Nanobody mutations at the interface with an ABM domain-containing protein

A methionine on one helix of the target, an ABM domain-containing protein, lies where the CDR2 and CDR3 loops of a 125-residue nanobody meet. Charged helix residues flank it, and a loop containing proline and glycine runs alongside. All structures and binding effects described here are computed, not measured.

Target sequence: MEKVMVYFDMPGVSGEQYDQVWRDLRESGNPTPKGLLHHAAAPTPNSWLVVDVWESEDDFKEFGKTLMPILEKNGFPKGDPVILPLHNMYVSSALHEYESKI

Starting nanobody: EVQLVESGGGLVQPGGSLRLSCAASGFTSSIHTTAWFRQAPGKEREGVSGITSFIDYTYYADSVKGRFTISSDNAKNTVYLQMNSLRPEDTAVYYCARVDGFLYQIFNEEEYDYWGKGTLVTVSS

Predicted complex (target, then binder):
Amino acid sequence: MEKVMVYFDMPGVSGEQYDQVWRDLRESGNPTPKGLLHHAAAPTPNSWLVVDVWESEDDFKEFGKTLMPILEKNGFPKGDPVILPLHNMYVSSALHEYESKI
Amino acid sequence: EVQLVESGGGLVQPGGSLRLSCAASGFTSSIHTTAWFRQAPGKEREGVSGITSFIDYTYYADSVKGRFTISSDNAKNTVYLQMNSLRPEDTAVYYCARVDGFLYQIFNEEEYDYWGKGTLVTVSS
């Protein structure tokens, strides 16, 4: 299976809307996102940007089914992800100390 | 040229079945949301069913849940609506609509960029 990088640029989404999605995911008791290898998110001037690395496109698709009702509930605008084959990724050993908020 | 073409409409007795097709051509994105809307004479157009074909996540209006099934054949770029146990109140012009990407507010008509011309379904009383 080929790893993929997935890029979402979500116009008009706020940090609070983004944080609420993660709270809803934790509250739902749903499975840990299988195959999610990296998740990073940041604001841009007019949007909220997410960059993921997934073990496979299929793992991303499966998580999408869990995410759809949560994004609907929280009023998210249309998403148009860009899915790219992963060419390279560096992970620093320093990140082993970072505690995920997922 | 981008096109959506509905087919499969017709006249059917109450309790009967029809299968509608929405054939798409000229689209380049594999990630899309496709929905069926219907408009009965003298009424507002309303959402019926939708699918996000990349993940095959489906939606149904309460009035059709359990009777209608939406599906996608990505190899043929076609979305189907199987309509069973049809009732006179299902009589309407049925339209397919499509937008690239994931749409979460699936029955919000303003979000759809492309529309077919519609196919008439008549369920005789």
């Amino acid at each position: 299976m080929e790893k993929v990088m997935v890029y979402f640029d979500m116009p008009g989404v706020s940090g609070e809307q983004y944080d609420q999605v993660w709270r809803d995911l934790r509250e739902s008791g749903n499975p840990t996102p299988k195959g999610l290898l990296h998740h990073a998110a940041a604001p841009t001037p007019n949007s909220w940007l997410v960059v993921d690395v997934w073990e496979s496109e299929d793992d991303f698709k499966e998580f999408g089914k869990t995410l759809m009702p949560i994004l609907e509930k929280n009023g998210f605008p249309k998403g148009d992800p860009v899915i790219l084959p992963l060419h390279n990724m560096y992970v620093s050993s320093a990140l082993h100390e970072y505690e995920s908020k997922i | 040229e981008v096109q959506l073409v509905e087919s499969g409409g017709g006249l059917v007795q109450p309790g009967g079945s029809l299968r509608l097709s929405c054939a798409a051509s000229g689209f380049t994105s594999s990630i899309h949301t496709t929905a069926w809307f219907r408009q009965a004479p003298g009424k507002e157009r309303e959402g019926v069913s939708g699918i996000t074909s990349f993940i095959d996540y489906t939606y149904y209006a309460d009035s059709v849940k359990g009777r209608f099934t939406i599906s996608s054949d990505n190899a043929k770029n076609t979305v189907y609506l199987q309509m069973n146990s049809l009732r006179p109140e299902d009589t309407a012009v049925y339209y397919c609509a499509r937008v690239d990407g994931f749409l979460y507010q699936i029955f919000n008509e303003e979000e759809y960029d492309y529309w077919g011309k519609g196919t008439l379904v008549t369920v005789s009383s």

Numbering is sequential along each chain and follows no antibody scheme. Mutations are always in the nanobody, and each mutant is compared with the parent sequence, the best design up to that point.

Y57S shortens a CDR2 tyrosine that rests on target K65, M68 and P69. The mutant is predicted to associate far less readily than the parent sequence. No reliable pose emerges, probably because serine cannot cover the helix surface as the ring does.

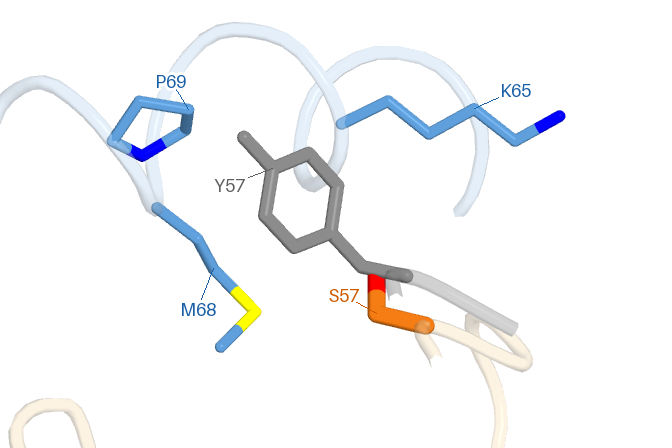
Y57S beside target K65, M68 and P69, with the old side chain gray, the new one orange and target residues blue. Each close-up shows one of several predicted models, with close polar atoms joined by dashes; the discussion ignores those that don't recur across predictions.

I55H replaces a CDR2 isoleucine lying against target K61, G64 and M68. Calculations indicate that it strongly disfavors complex formation, leaving the pose uncertain. A polar ring may be a poor match for the shallow, nonpolar patch around the glycine.

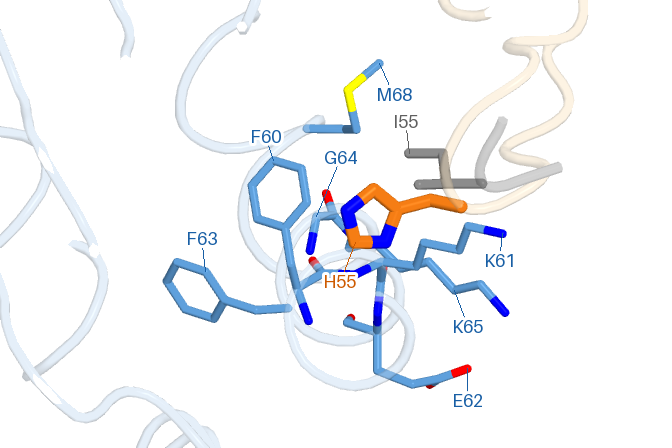
I55H laid onto the parent pose, near target K61, G64 and M68.

Y104L alters a CDR3 tyrosine nestled among target M68, L71, E72, F76, P77 and K78. Given this mutation, the model expects greatly diminished binding and finds no dependable placement. Leucine is hydrophobic, but it presumably lacks the reach and flat face to fill the space between helix and loop.

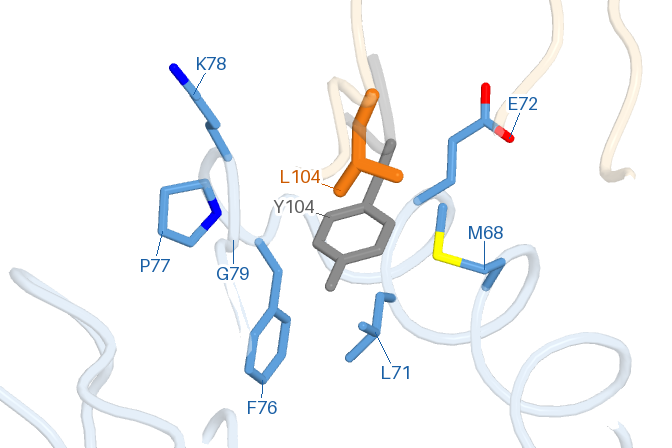
Y104L among target M68, L71, F76 and K78.

F54Y adds a hydroxyl to a CDR2 ring touching target E57, F60, K61 and I83, while D100G removes a CDR3 side chain at a residue with a backbone hydrogen bond to target K78. This mutant is predicted to associate more readily and becomes the parent sequence. Y54 keeps the ring's contacts and hydrogen bonds to target E57, whereas G100 has no steady partner. Nanobody Y104 and Q105 gain hydrogen bonds to the backbone of target P77 and F76, respectively. The added hydroxyl or a more flexible CDR3 could be responsible.

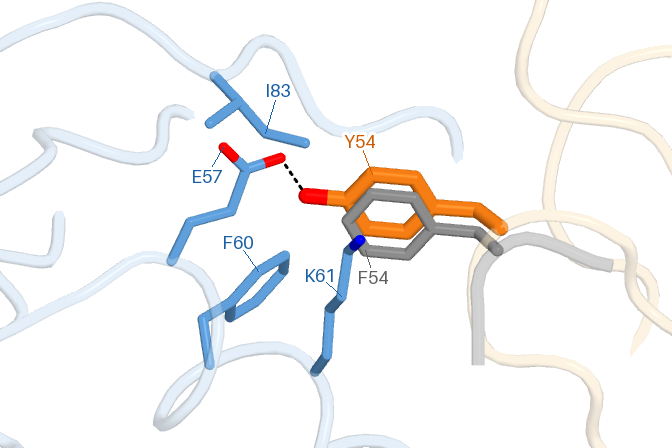
F54Y with target E57, F60, K61 and I83.

Y104S removes the ring between the target's helix and loop, and E111T changes a CDR3 residue that only grazes target K78. The pair is calculated to disfavor complex formation sharply, with no settled pose. Loss of the ring is the likelier cause, in light of Y104L, although E111T is not tested alone.

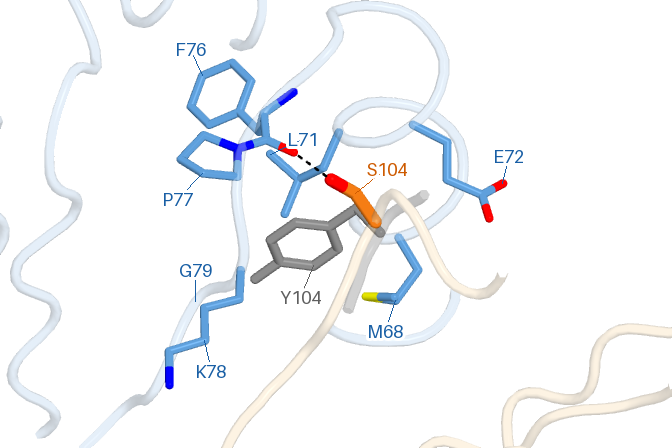
Y104S near target M68, L71, F76 and P77.

Y59L replaces a CDR2 tyrosine touching target M68, and L103Y enlarges a CDR3 leucine at the fringe of target M68, P77 and K78. Expected binding is much diminished, and the nanobody cannot be placed with confidence. Either lost cover over the methionine or crowding in CDR3 might explain this.

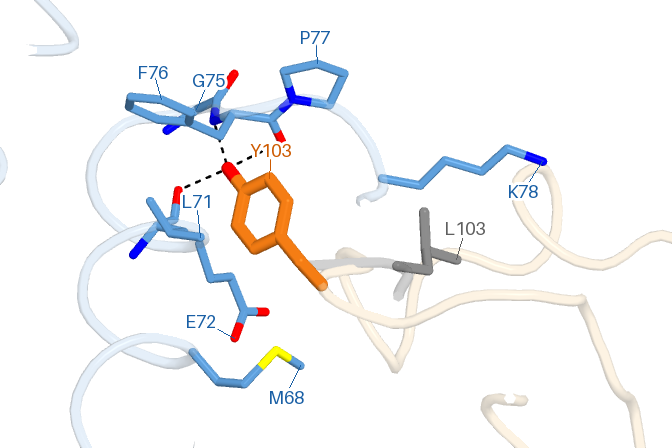
L103Y near target M68, P77 and K78.

I55L moves the branch point of the side chain over target K61, G64 and M68, and L103P puts proline at the lightly contacting CDR3 position. The mutant is predicted to associate far less readily, without a credible pose. Proline may distort CDR3, or leucine may fit the helix less closely.

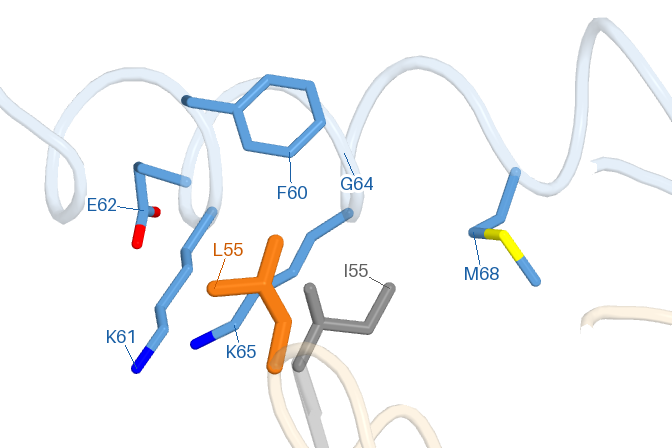
I55L laid onto the parent pose, near target K61, G64 and M68.

Y54I and Y57R replace two CDR2 rings, the first on target E57, F60, K61 and I83, the second on target K65, M68 and P69. Calculations indicate that they strongly disfavor complex formation, and the pose is unresolved. Both flat surfaces are gone, and arginine may be unwelcome beside the target's lysines.

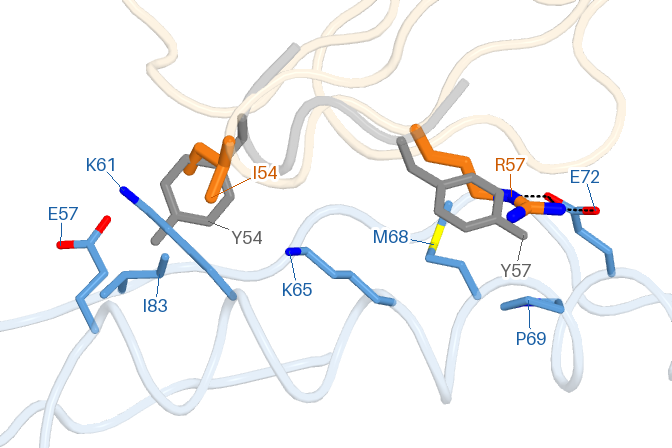
Y54I and Y57R with target E57, K61, K65, M68, P69 and I83.

I31S changes a CDR1 residue that brushes target P81 and I83, and Y54L replaces the tyrosine bonded to target E57. The model expects greatly diminished binding. S31 hydrogen bonds to target D80, but L54 touches only target K61 and I83, losing E57 and F60. The new polar contact apparently cannot offset the reduced packing.

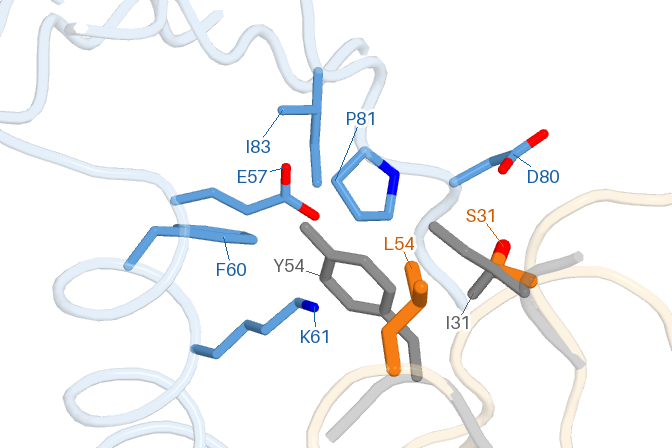
Y54L and I31S with target E57, F60, K61, D80, P81 and I83.

I106Y alters a CDR3 residue with no consistent target contact. The mutant is predicted to associate about as readily as the parent sequence and is not retained. Y106 lies against target E72 and hydrogen bonds to it, while nanobody I55 loses contact with target G64. An exposed hydrogen bond competes with water and may add little by itself.

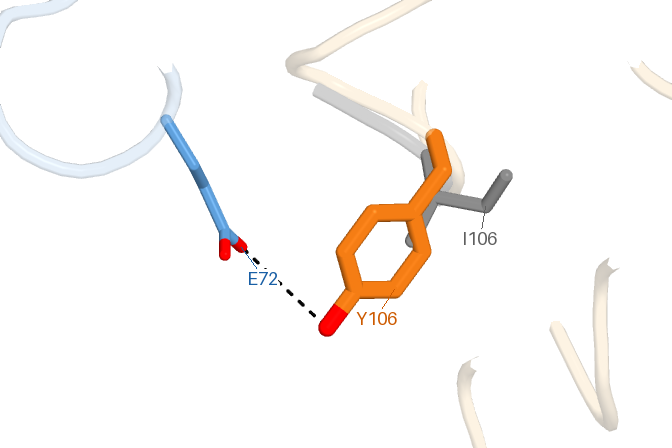
I106Y beside target E72.

Y59K replaces the tyrosine on target M68, and F102A trims a CDR3 ring that lies on target G79 and P81. Together they are calculated to disfavor complex formation. K59 forms a salt bridge with target E72, and A102 preserves a backbone hydrogen bond to target G79, but the packing of both rings disappears. That loss probably outweighs the charge pair.

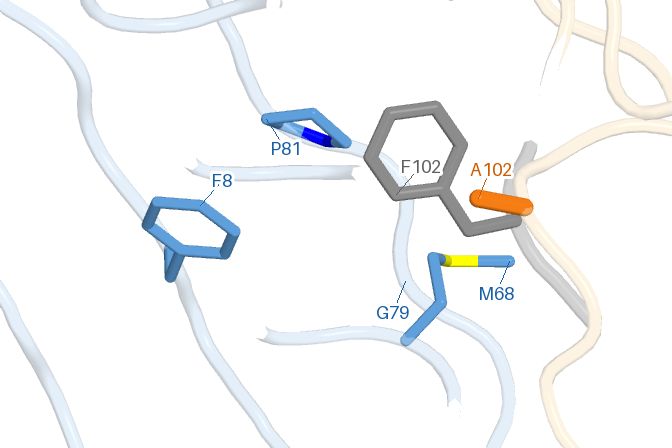
F102A near target F8, M68, G79 and P81.

T52V changes a CDR2 threonine just within reach of target M68, and I106Y again replaces the isoleucine that lacks a steady partner. Expected binding is improved, and this mutant becomes the parent sequence. V52 packs against target M68 and Y106 bonds to target E72, although nanobody Y59 leaves the methionine. Because I106Y alone is neutral, valine appears to make the difference in this pairing, plausibly by offering the methionine a methyl group in place of a hydroxyl.

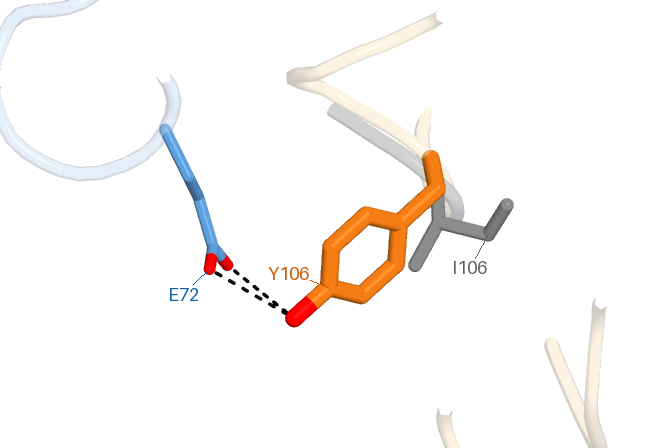
I106Y, here made together with T52V, beside target E72.

I31P replaces the isoleucine now resting on target P81, and Y57S removes the ring over target M68 and P69. The mutant is predicted to associate far less readily and has no reliable pose. Y57S alone behaves similarly, so little can be inferred about the proline.

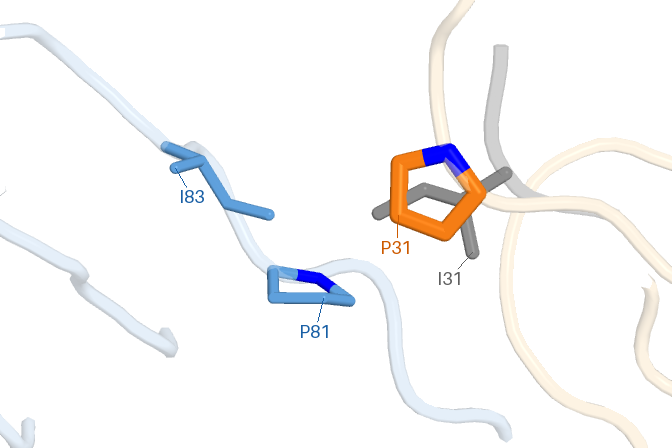
I31P near target P81 and I83.

Y104R puts a charged side chain in place of the tyrosine among target M68, L71, F76, P77 and K78. Calculations indicate that it strongly disfavors complex formation, with no convincing placement. Arginine has the length, but burying its charge among nonpolar residues and beside a lysine is probably costly.

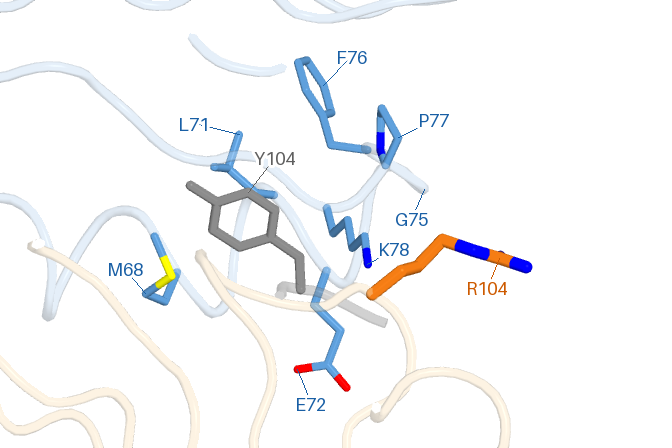
Y104R among target M68, L71, F76 and K78.

F102I changes the residue whose backbone bonds to target G79, and Y104F removes the hydroxyl from the ring between helix and loop. The model expects essentially unaltered binding, and the parent sequence stays. I102 keeps the backbone bond and touches target M68 and P81, while F104 contacts target M68, L71, F76, K78 and G79. This suggests that position 104 needs its ring more than its hydroxyl, and that position 102 accepts another bulky hydrophobic residue.

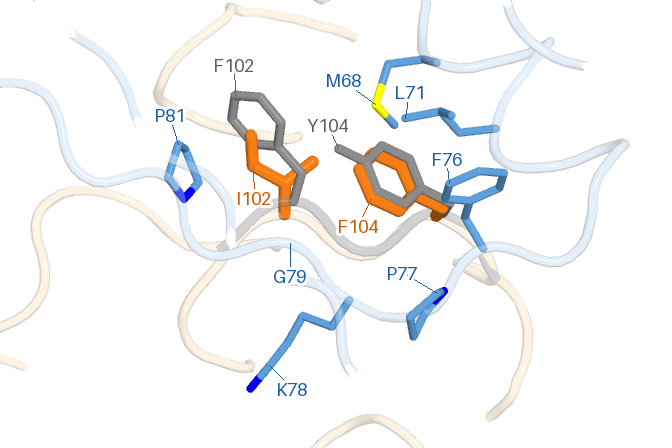
Y104F and F102I with target M68, L71, F76, G79 and P81.

Y57F removes the hydroxyl from the ring on target M68 and P69, and L103P replaces a leucine now touching target K78. The mutant is predicted to associate far less readily, with an uncertain pose. Proline is suspect because it removes a backbone amide hydrogen and restricts the loop, but a role for the hydroxyl cannot be excluded.

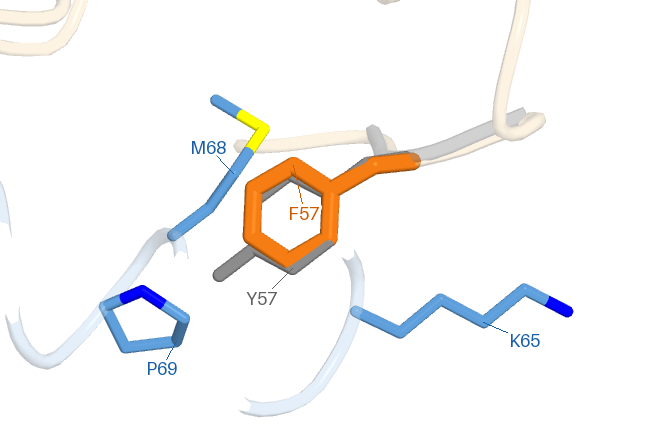
Y57F beside target K65, M68 and P69.

I55F enlarges the side chain over target K61, G64, K65 and M68. It is calculated to disfavor complex formation. F55 reaches target F60 but gives up K65, and nanobody V99 and Q105 lose contacts with the target. The larger ring may shift the nanobody enough to loosen CDR3.

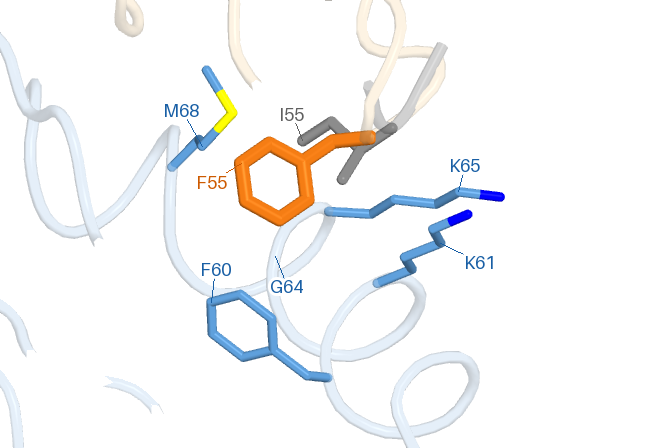
I55F with target F60, K61, G64, K65 and M68.

L103Q makes the leucine against target K78 polar. The model expects improved binding, and the mutation is carried forward. Q103 only skims target M68 and K78, so its own contacts do not explain the gain. Nanobody F102 now packs against target M68 and G79, and Y106 bonds to the backbone of target M68, although Y104 and Q105 each lose a contact. Glutamine may suit a partly exposed position and let its neighbors settle.

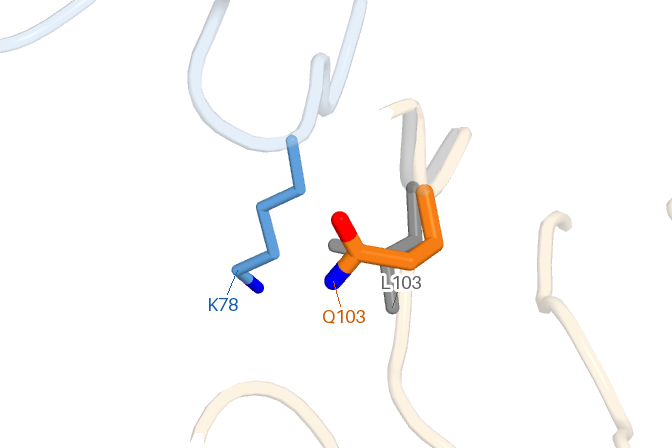
L103Q beside target K78.

Y54E replaces the ring on target E57, F60, K61 and I83, and Y57I the ring on target K65, M68 and P69. The mutant is predicted to associate far less readily. E54 forms a salt bridge with target K61 but touches nothing else, I57 retains only target M68, and nanobody I55 loses two contacts. A charge pair again seems a poor substitute for broad aromatic packing.

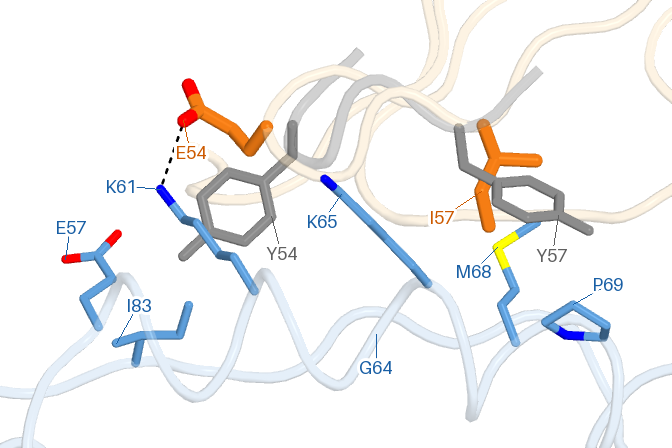
Y54E and Y57I with target E57, K61, K65, M68, P69 and I83.

The best design carries T52V, F54Y, D100G, L103Q and I106Y. It has a confidently modelled interface and is predicted to bind far better than the starting nanobody.

Final nanobody: EVQLVESGGGLVQPGGSLRLSCAASGFTSSIHTTAWFRQAPGKEREGVSGIVSYIDYTYYADSVKGRFTISSDNAKNTVYLQMNSLRPEDTAVYYCARVGGFQYQYFNEEEYDYWGKGTLVTVSS

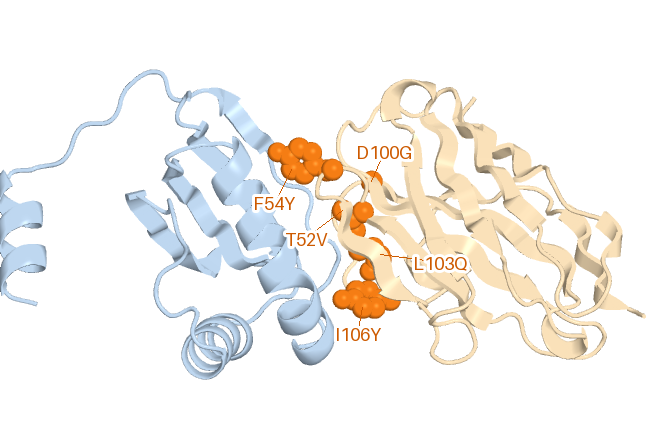
The final complex, with the target pale blue, the nanobody pale orange and the side chains that differ from the start as orange spheres.

For this target, the predictions favor a nonpolar enclosure around its M68, supplied by nanobody V52, I55, Y57, F102, Y104 and Y106. In CDR2 they favor valine at 52, tyrosine at 54 to span target F60 and I83 and bond to E57, isoleucine at 55 over target G64, and tyrosine at 57 across the helix. In CDR3 they favor an aromatic ring at 104, a bulky hydrophobic residue at 102 and glutamine at 103, with hydrogen bonds to the target loop at F76, K78 and G79. Glycine at 100 and tyrosine at 106 are supported only in combination with other mutations.

The predictions argue against small, aliphatic or charged replacements for the rings at 54, 57 and 104, against histidine or phenylalanine at 55, and against trading packing for a salt bridge. Proline at 103 also appears best avoided, although it is never tested alone.